Q: What is the target, and how does the starting design sit on it?

A: The target is an ArsR/SmtB family transcription factor from Hyphobacterium, possibly a single domain of it, and the binder is a 71-residue minibinder. All structures and binding effects here are computed from modelled interfaces, not measured.

Target: MEQADIVFYALGHPIRRAVLARLQTGEARAGVLAIEHDISRPGVSKHLAVLRRAGLIIERKSGRELIYRLNPEAASEARDWLNAFWENRLSALKQLAEARHEREK

Starting design: SDAEAVERIRKNFSNALSAGEPIEDVYNGLIRGLEAIARSEVPEVRELARSLLKEAREQKEIAVIVFKILS

Modelled complex:
Amino acid sequence: MEQADIVFYALGHPIRRAVLARLQTGEARAGVLAIEHDISRPGVSKHLAVLRRAGLIIERKSGRELIYRLNPEAASEARDWLNAFWENRLSALKQLAEARHEREK
Amino acid sequence: SDAEAVERIRKNFSNALSAGEPIEDVYNGLIRGLEAIARSEVPEVRELARSLLKEAREQKEIAVIVFKILS
Repeated sequence: MEQADIVFYALGHPIRRAVLARLQTGEARAGVLAIEHDISRPGVSKHLAVLRRAGLIIERKSGRELIYRLNPEAASEARDWLNAFWENRLSALKQLAEARHEREK
Repeated sequence: SDAEAVERIRKNFSNALSAGEPIEDVYNGLIRGLEAIARSEVPEVRELARSLLKEAREQKEIAVIVFKILS
């Protein structure tokens, strides 16, 4: 639940969705992303931090530059916590149904 | 029984997700299963199923967007 909320929040902003779409075509520096999306460097840095916290992008250092790329495991990781999320919910529903059935016996 | 039906929903969801089926289809299957439980004669089961059904419908809209971007 908390990880799902973090990812959904991260993708709620159109600039962040555009940055992710751009990174599908290759890695990029923060400055390049700022220019391409017509936003300030501090603005792009805040968006990148949100995307990185959500596990959607990876940062690496190359000299003095920070370079960003998509996390190649992001889709797999998202499937994993969606599975855990619904496992928890459906398990609770099953337990309730079992408890109601046993009480009638 | 309600419990057996929920177990089928759980297995179907997990299997579809693991198989990499389109996320929209995965959620549609979950929603159809929960709709059946939401008609349960047992009020407590029916109410929880209705709550989960609401959550699944809301989540589907966002999940389609998320996985389109991540694909």

The binder's three helices meet a largely hydrophobic stretch of the target around Trp86, Leu90 and Leu93, flanked by salt bridges. The end of binder helix 3 reaches the target's Phe8, Leu11, Leu56 and Ala74.

Q: Is V42G+E44R+I62F+I69M predicted to help or hurt the interaction?

A: Neither, really. In helix 3, Phe62 adds contact with the target's Val7 and Trp81, and Met69 keeps isoleucine's contacts. However, Gly42 in the loop nearly loses the target's Arg100, and Arg44 trades salt bridges for a like charge near the target's Arg103. Gains and losses may cancel.

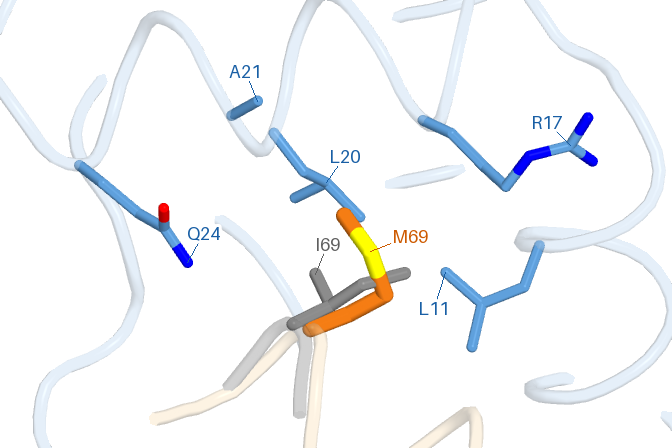
I69M beside target Arg17, Leu20 and Gln24, with the old side chain gray, the new one orange and target residues blue. These views use one predicted model apiece and draw its polar contacts as dashes; the text counts only contacts that most of the models share.

Q: Would A3M+I69F tighten or loosen the predicted grip?

A: Neither, likely. Met3 in helix 1 reaches the target's Ala97 and Glu98, which alanine only grazes. Phe69 gains the target's Leu11 but gives up Leu20 and the backbone hydrogen bond to Gln24.

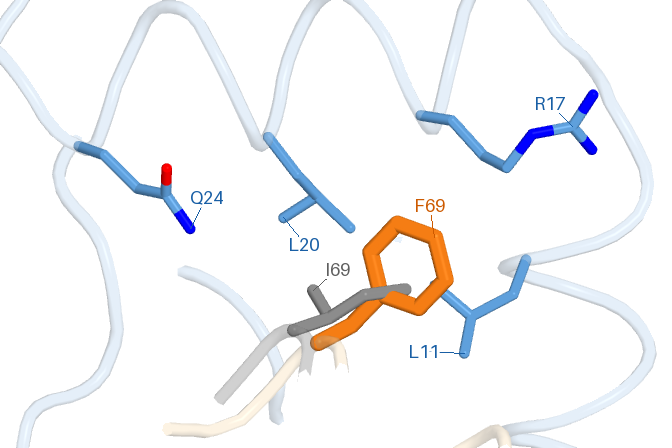
I69F with target Leu11, Arg17, Leu20 and Gln24.

Q: Is the L70F variant predicted to improve on the parent sequence?

A: Yes, an improvement, and it becomes the parent sequence. At the tip of helix 3, the ring keeps the target's Leu56 and Ala74 and exchanges Ala75 for the target's own Leu70. It probably fills this hydrophobic hollow better, although binder Glu55 loses its salt bridge to target Arg89.

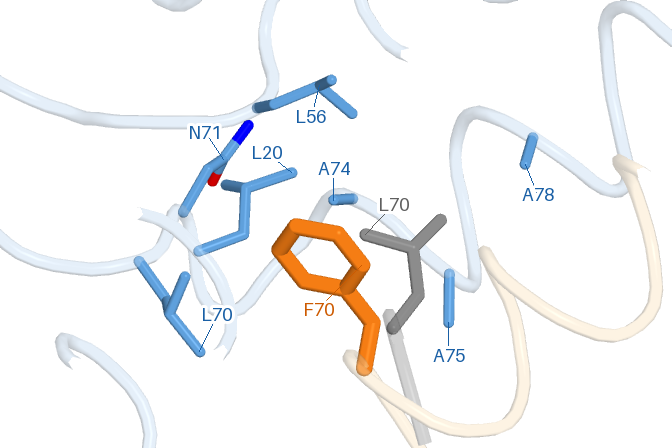
L70F among target Leu56, Leu70, Ala74 and Ala75.

Q: Should Q59V+I69E help or hurt, by the predictions?

A: Hurt. Val59 in helix 3 keeps glutamine's packing but cannot hydrogen-bond to the target's Trp86. Glu69 introduces a charge and loses the target's Leu20 and Leu70. Either change could be responsible.

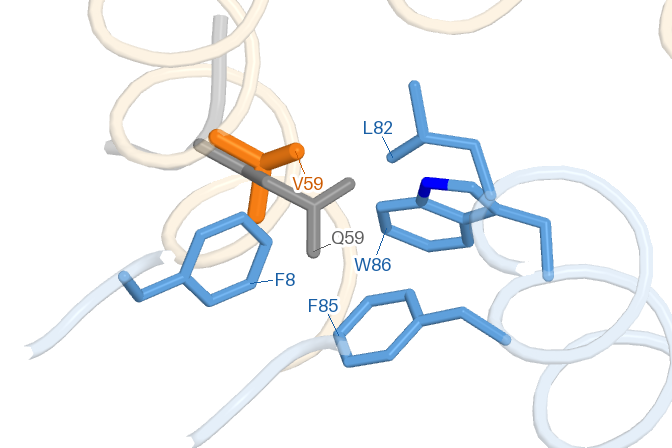
Q59V with target Phe8, Phe85 and Trp86.

Q: Is F67Y expected to tighten or loosen the grip?

A: Loosen it. Phe67 in helix 3 lies against the target's Ala75, Ala78, Arg79 and Leu82, whereas tyrosine retains only Arg79. The added hydroxyl probably suits this mostly nonpolar surface poorly and displaces the ring.

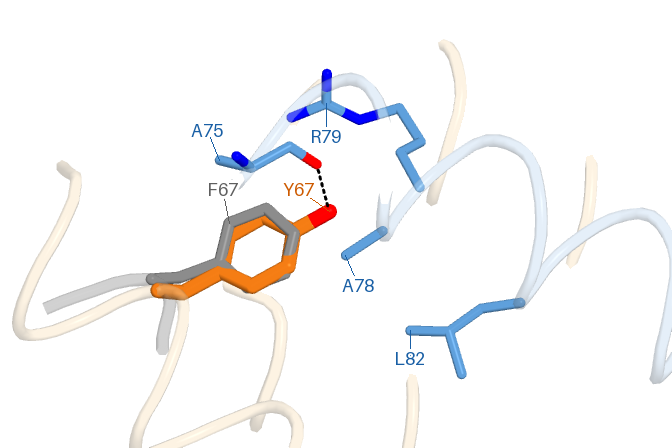
F67Y with target Ala75, Ala78, Arg79 and Leu82.

Q: Does R10Q+I23N come out ahead of the parent sequence in the predictions?

A: No, a step backward. Gln10 in helix 1 forms a hydrogen bond to the target's Ser91 but loses arginine's salt bridge to Glu87. In helix 2, Asn23 drops a faint contact with the target's Leu82. The lost charge pair is a plausible cause, though it isn't isolated.

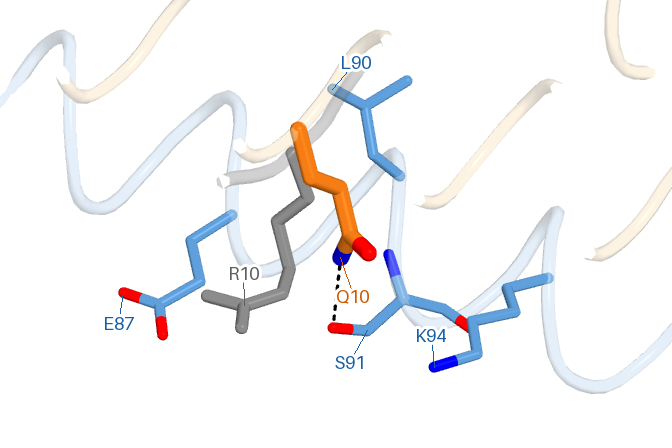
R10Q with target Glu87, Leu90 and Ser91.

Q: Does S14A help or hurt the modelled interaction?

A: Neither, really. Removing this helix 1 hydroxyl removes a hydrogen bond to the target's Asn83. The bond seems to be worth little, perhaps because water can replace it.

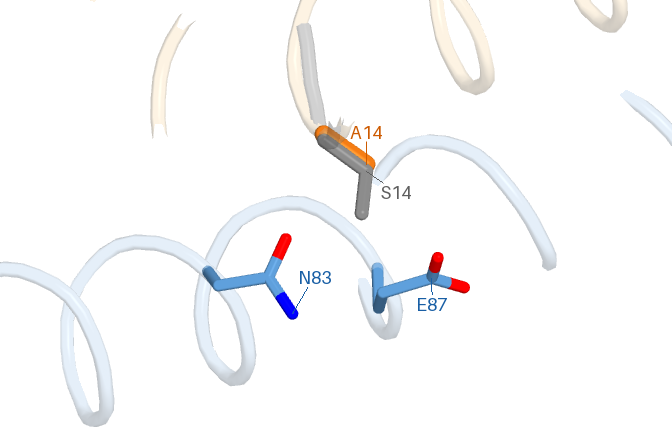
S14A near target Asn83 and Glu87.

Q: Would Y27T+L48E+E55K+F67S tighten or loosen the computed grip?

A: Loosen it. Thr27 in helix 2 loses tyrosine's hydrogen bond to the target's Trp86, and Ser67 abandons the whole patch that phenylalanine covers. In helix 3, Glu48 keeps leucine's contacts and Lys55 pairs with the target's Asp5. Losing the ring at 67 would fit the F67Y result, but the edits can't be separated.

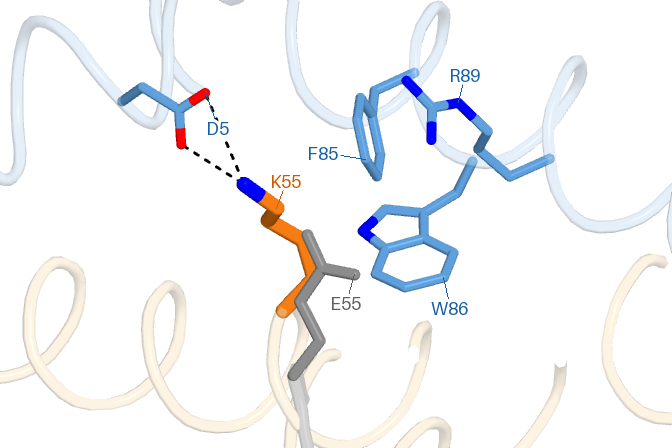
E55K with target Asp5, Phe85 and Arg89.

Q: Is V6I a predicted improvement on the parent sequence?

A: No, roughly equal. Isoleucine in helix 1 touches the same target residues as valine, Leu90, Leu93 and Lys94, so the extra carbon appears to fit without adding much.

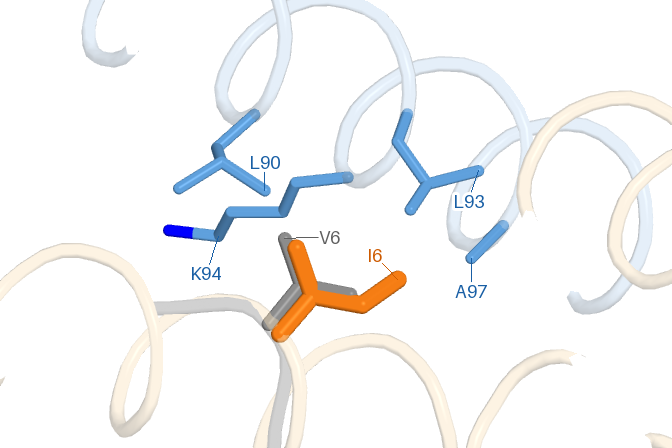
V6I against target Leu90, Leu93 and Lys94.

Q: Is D2E likely to help or hurt?

A: Neither, in the predictions. Both acids, at the start of helix 1, merely brush the target's Ala97, and the longer one finds no charged partner.

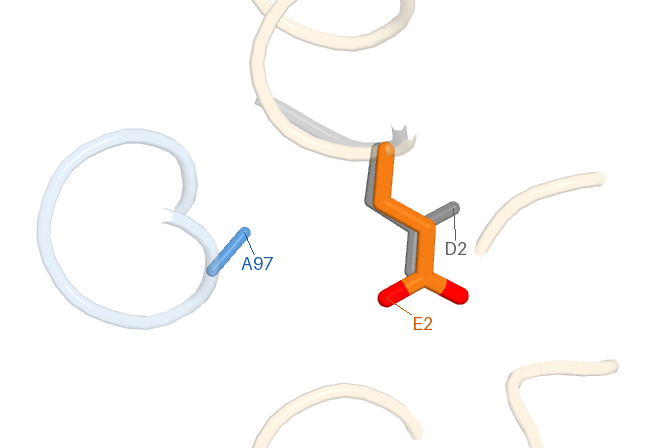
D2E near target Ala97.

Q: Would L34Q tighten or loosen the modelled grip?

A: Neither, likely. Leu34 in helix 2 only skims the target's Trp86, Leu90 and Leu93, and glutamine skims the first two. There is apparently little packing to lose.

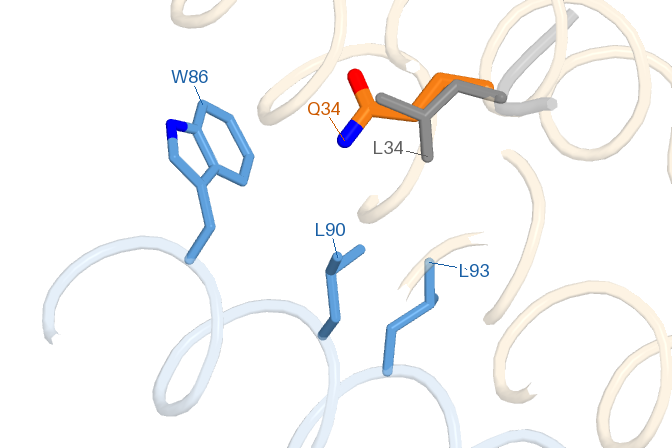
L34Q facing target Trp86, Leu90 and Leu93.

Q: Is L48E+V66F predicted to beat the parent sequence?

A: Yes, and both edits carry forward. In helix 3, Val66 touches only the target's Leu11, while phenylalanine also reaches Val7, Leu56, Ala74, Ala75 and Ala78. Glu48 still lies against the target's Leu93 and Leu96. Filling the nonpolar pocket is the likelier explanation, though neither edit appears alone.

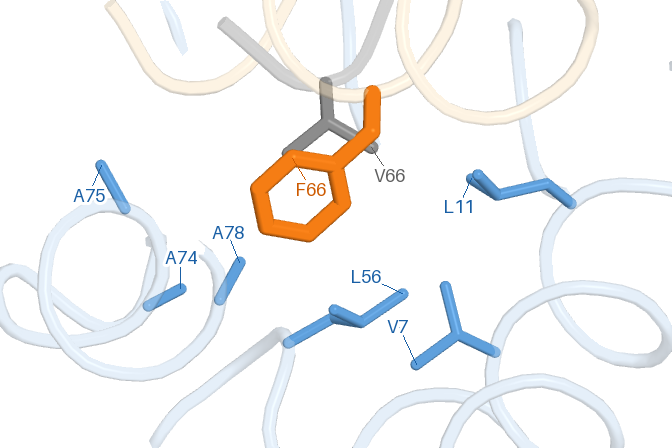
V66F among target Val7, Leu11, Leu56, Ala74, Ala75 and Ala78.

Q: Is E7Q+F13R+E44I+F66V expected to help or hurt?

A: Hurt, and by a large margin. Gln7 and Ile44 forfeit salt bridges to the target's Lys94 and Arg100. Arg13 in helix 1 adds a hydrogen bond to the target's Asn83 but puts a charge against Trp86. Val66 leaves the pocket for the target's Ala78, Arg79 and Leu82, and binder Arg10 loses its salt bridge. The binder seems to shift, and no single edit can be blamed.

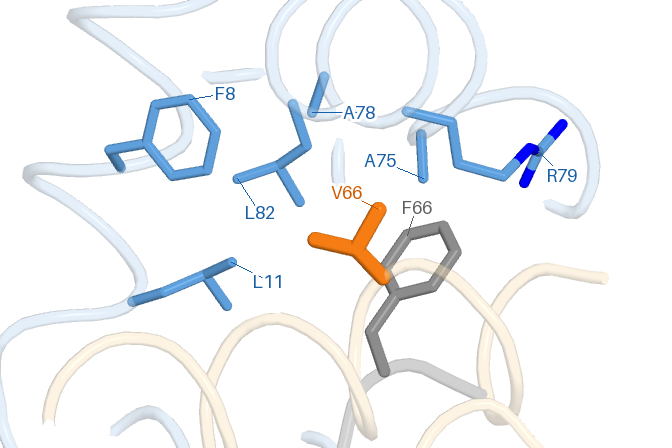
F66V, with the old binder laid onto the new pose, near target Leu11, Ala78, Arg79 and Leu82.

Q: Does E44D+L52A+I65L+K68P tighten or loosen the predicted grip?

A: Loosen it. All four sit in helix 3. The shorter Asp44 loses the salt bridge to the target's Arg100, and Ala52 keeps the target's Trp86 but no longer reaches Arg89 or Leu93. Leu65 remains peripheral, and Pro68 keeps the backbone bond to the target's Gln24, though proline can strain a helix. Lost reach may explain the decline.

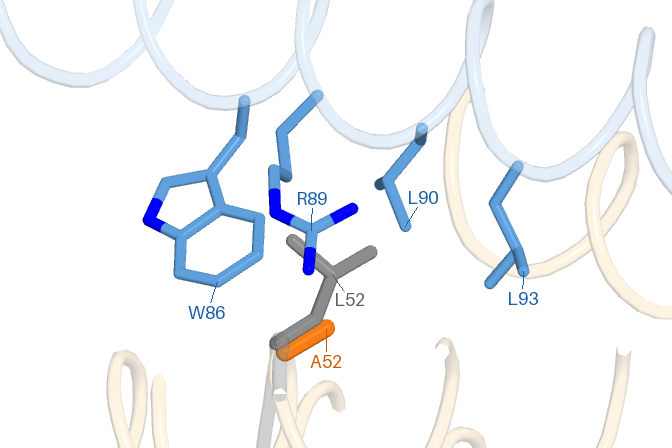
L52A with target Trp86, Arg89 and Leu93.

Q: Do the predictions put V6I+L34F+A36R+I62L above the parent sequence?

A: Yes, an improvement, and all four edits are kept. Phe34 rests against the target's Trp86, Leu90 and Leu93, which leucine only skims. Ile6 and Leu62 keep their predecessors' contacts, and Arg36 in helix 2 has no lasting contact with the target. The ring plausibly closes a gap, but the gain belongs to the combination.

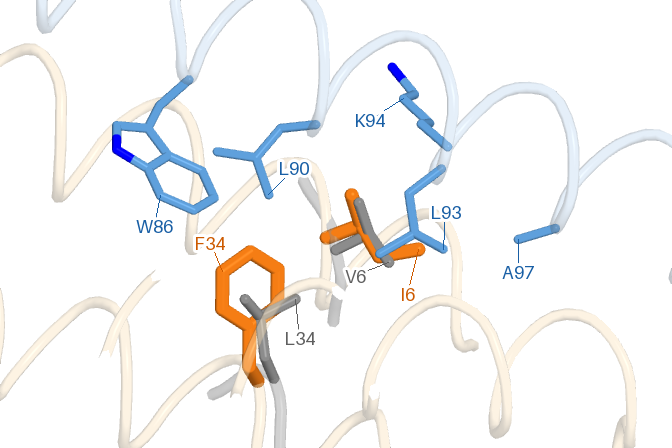
V6I and L34F with target Trp86, Leu90, Leu93 and Lys94.

Q: Would E55D help or hurt the computed interaction?

A: Neither, really. Glu55 lies against the target's Phe85 and Trp86 and pairs with Arg89, while the shorter aspartate just grazes Trp86. The contacts don't explain why this costs so little, though that salt bridge comes and goes between variants.

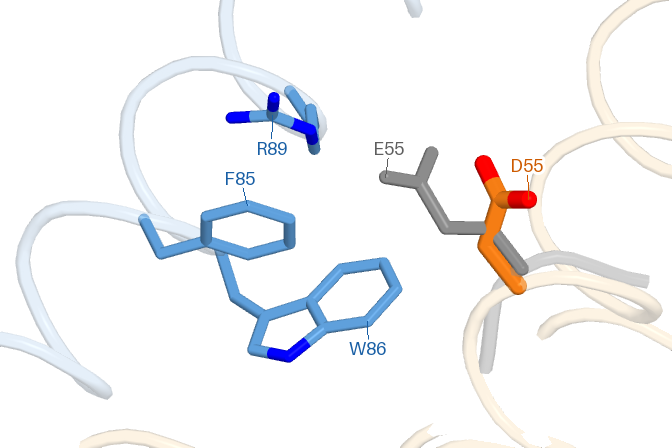
E55D with target Phe85, Trp86 and Arg89.

Q: Is D2F+L17E predicted to tighten or loosen the grip?

A: Loosen it. Phe2, like aspartate, hardly reaches the target's Ala97. Glu17 in helix 1 gains a salt bridge to the target's Arg79 but gives up leucine's packing on Arg79, Leu82 and Asn83. The charge pair may not repay that lost cover.

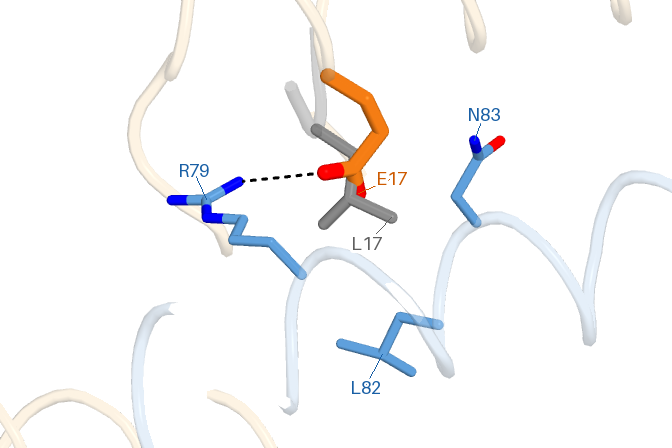
L17E with target Arg79, Leu82 and Asn83.

Q: Is S14Q a predicted step up from the parent sequence?

A: No, roughly equal. Glutamine loses serine's hydrogen bond and only brushes the target's Asn83 and Glu87. As with S14A, the bond looks dispensable.

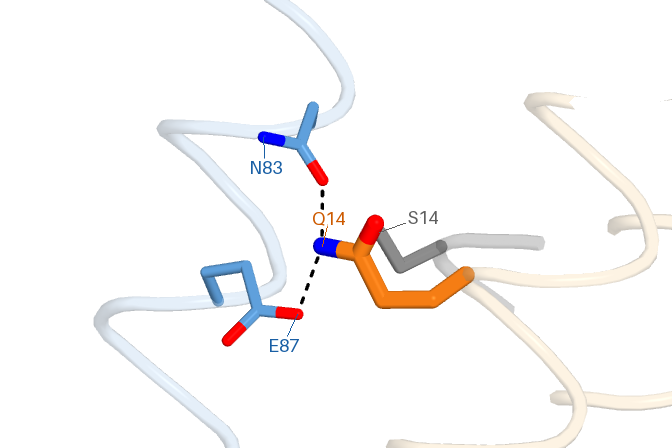
S14Q near target Asn83 and Glu87.

Q: Which design is best overall?

A: The one carrying V6I+L34F+A36R+L48E+I62L+V66F+L70F. It is predicted to bind far better than the starting design, with a confidently modelled interface.

Final design: SDAEAIERIRKNFSNALSAGEPIEDVYNGLIRGFERIARSEVPEVREEARSLLKEAREQKELAVIFFKIFS

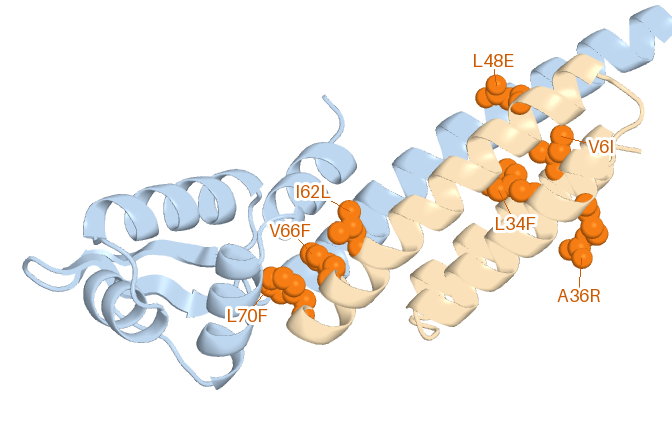
The whole final complex, with the target pale blue, the binder pale orange and side chains that differ from the start as orange spheres.

Q: What does this target want from a binder?

A: The predictions favor large nonpolar side chains on two surfaces. One, around the target's Leu11, Leu56 and Ala74 to Leu82, takes phenylalanines at binder positions 66, 67 and 70. The other, along the target's Trp86, Leu90 and Leu93, takes binder Phe13, Phe34 and Leu52, with Leu17 alongside. Only the choices at 67 and 70 are supported by single edits; the others rest on contacts and combined edits.

Around these, the predictions favor keeping binder Glu7, Arg10 and Glu44 opposite target Lys94, Glu87 and Arg100, and binder Gln59 hydrogen-bonded to target Trp86. Binder positions 2, 14 and 55 look tolerant. The predictions argue against a hydroxyl on the ring at 67 and, less directly, against shrinking 52, 66 or 67 or placing charges at 13, 17 or 69.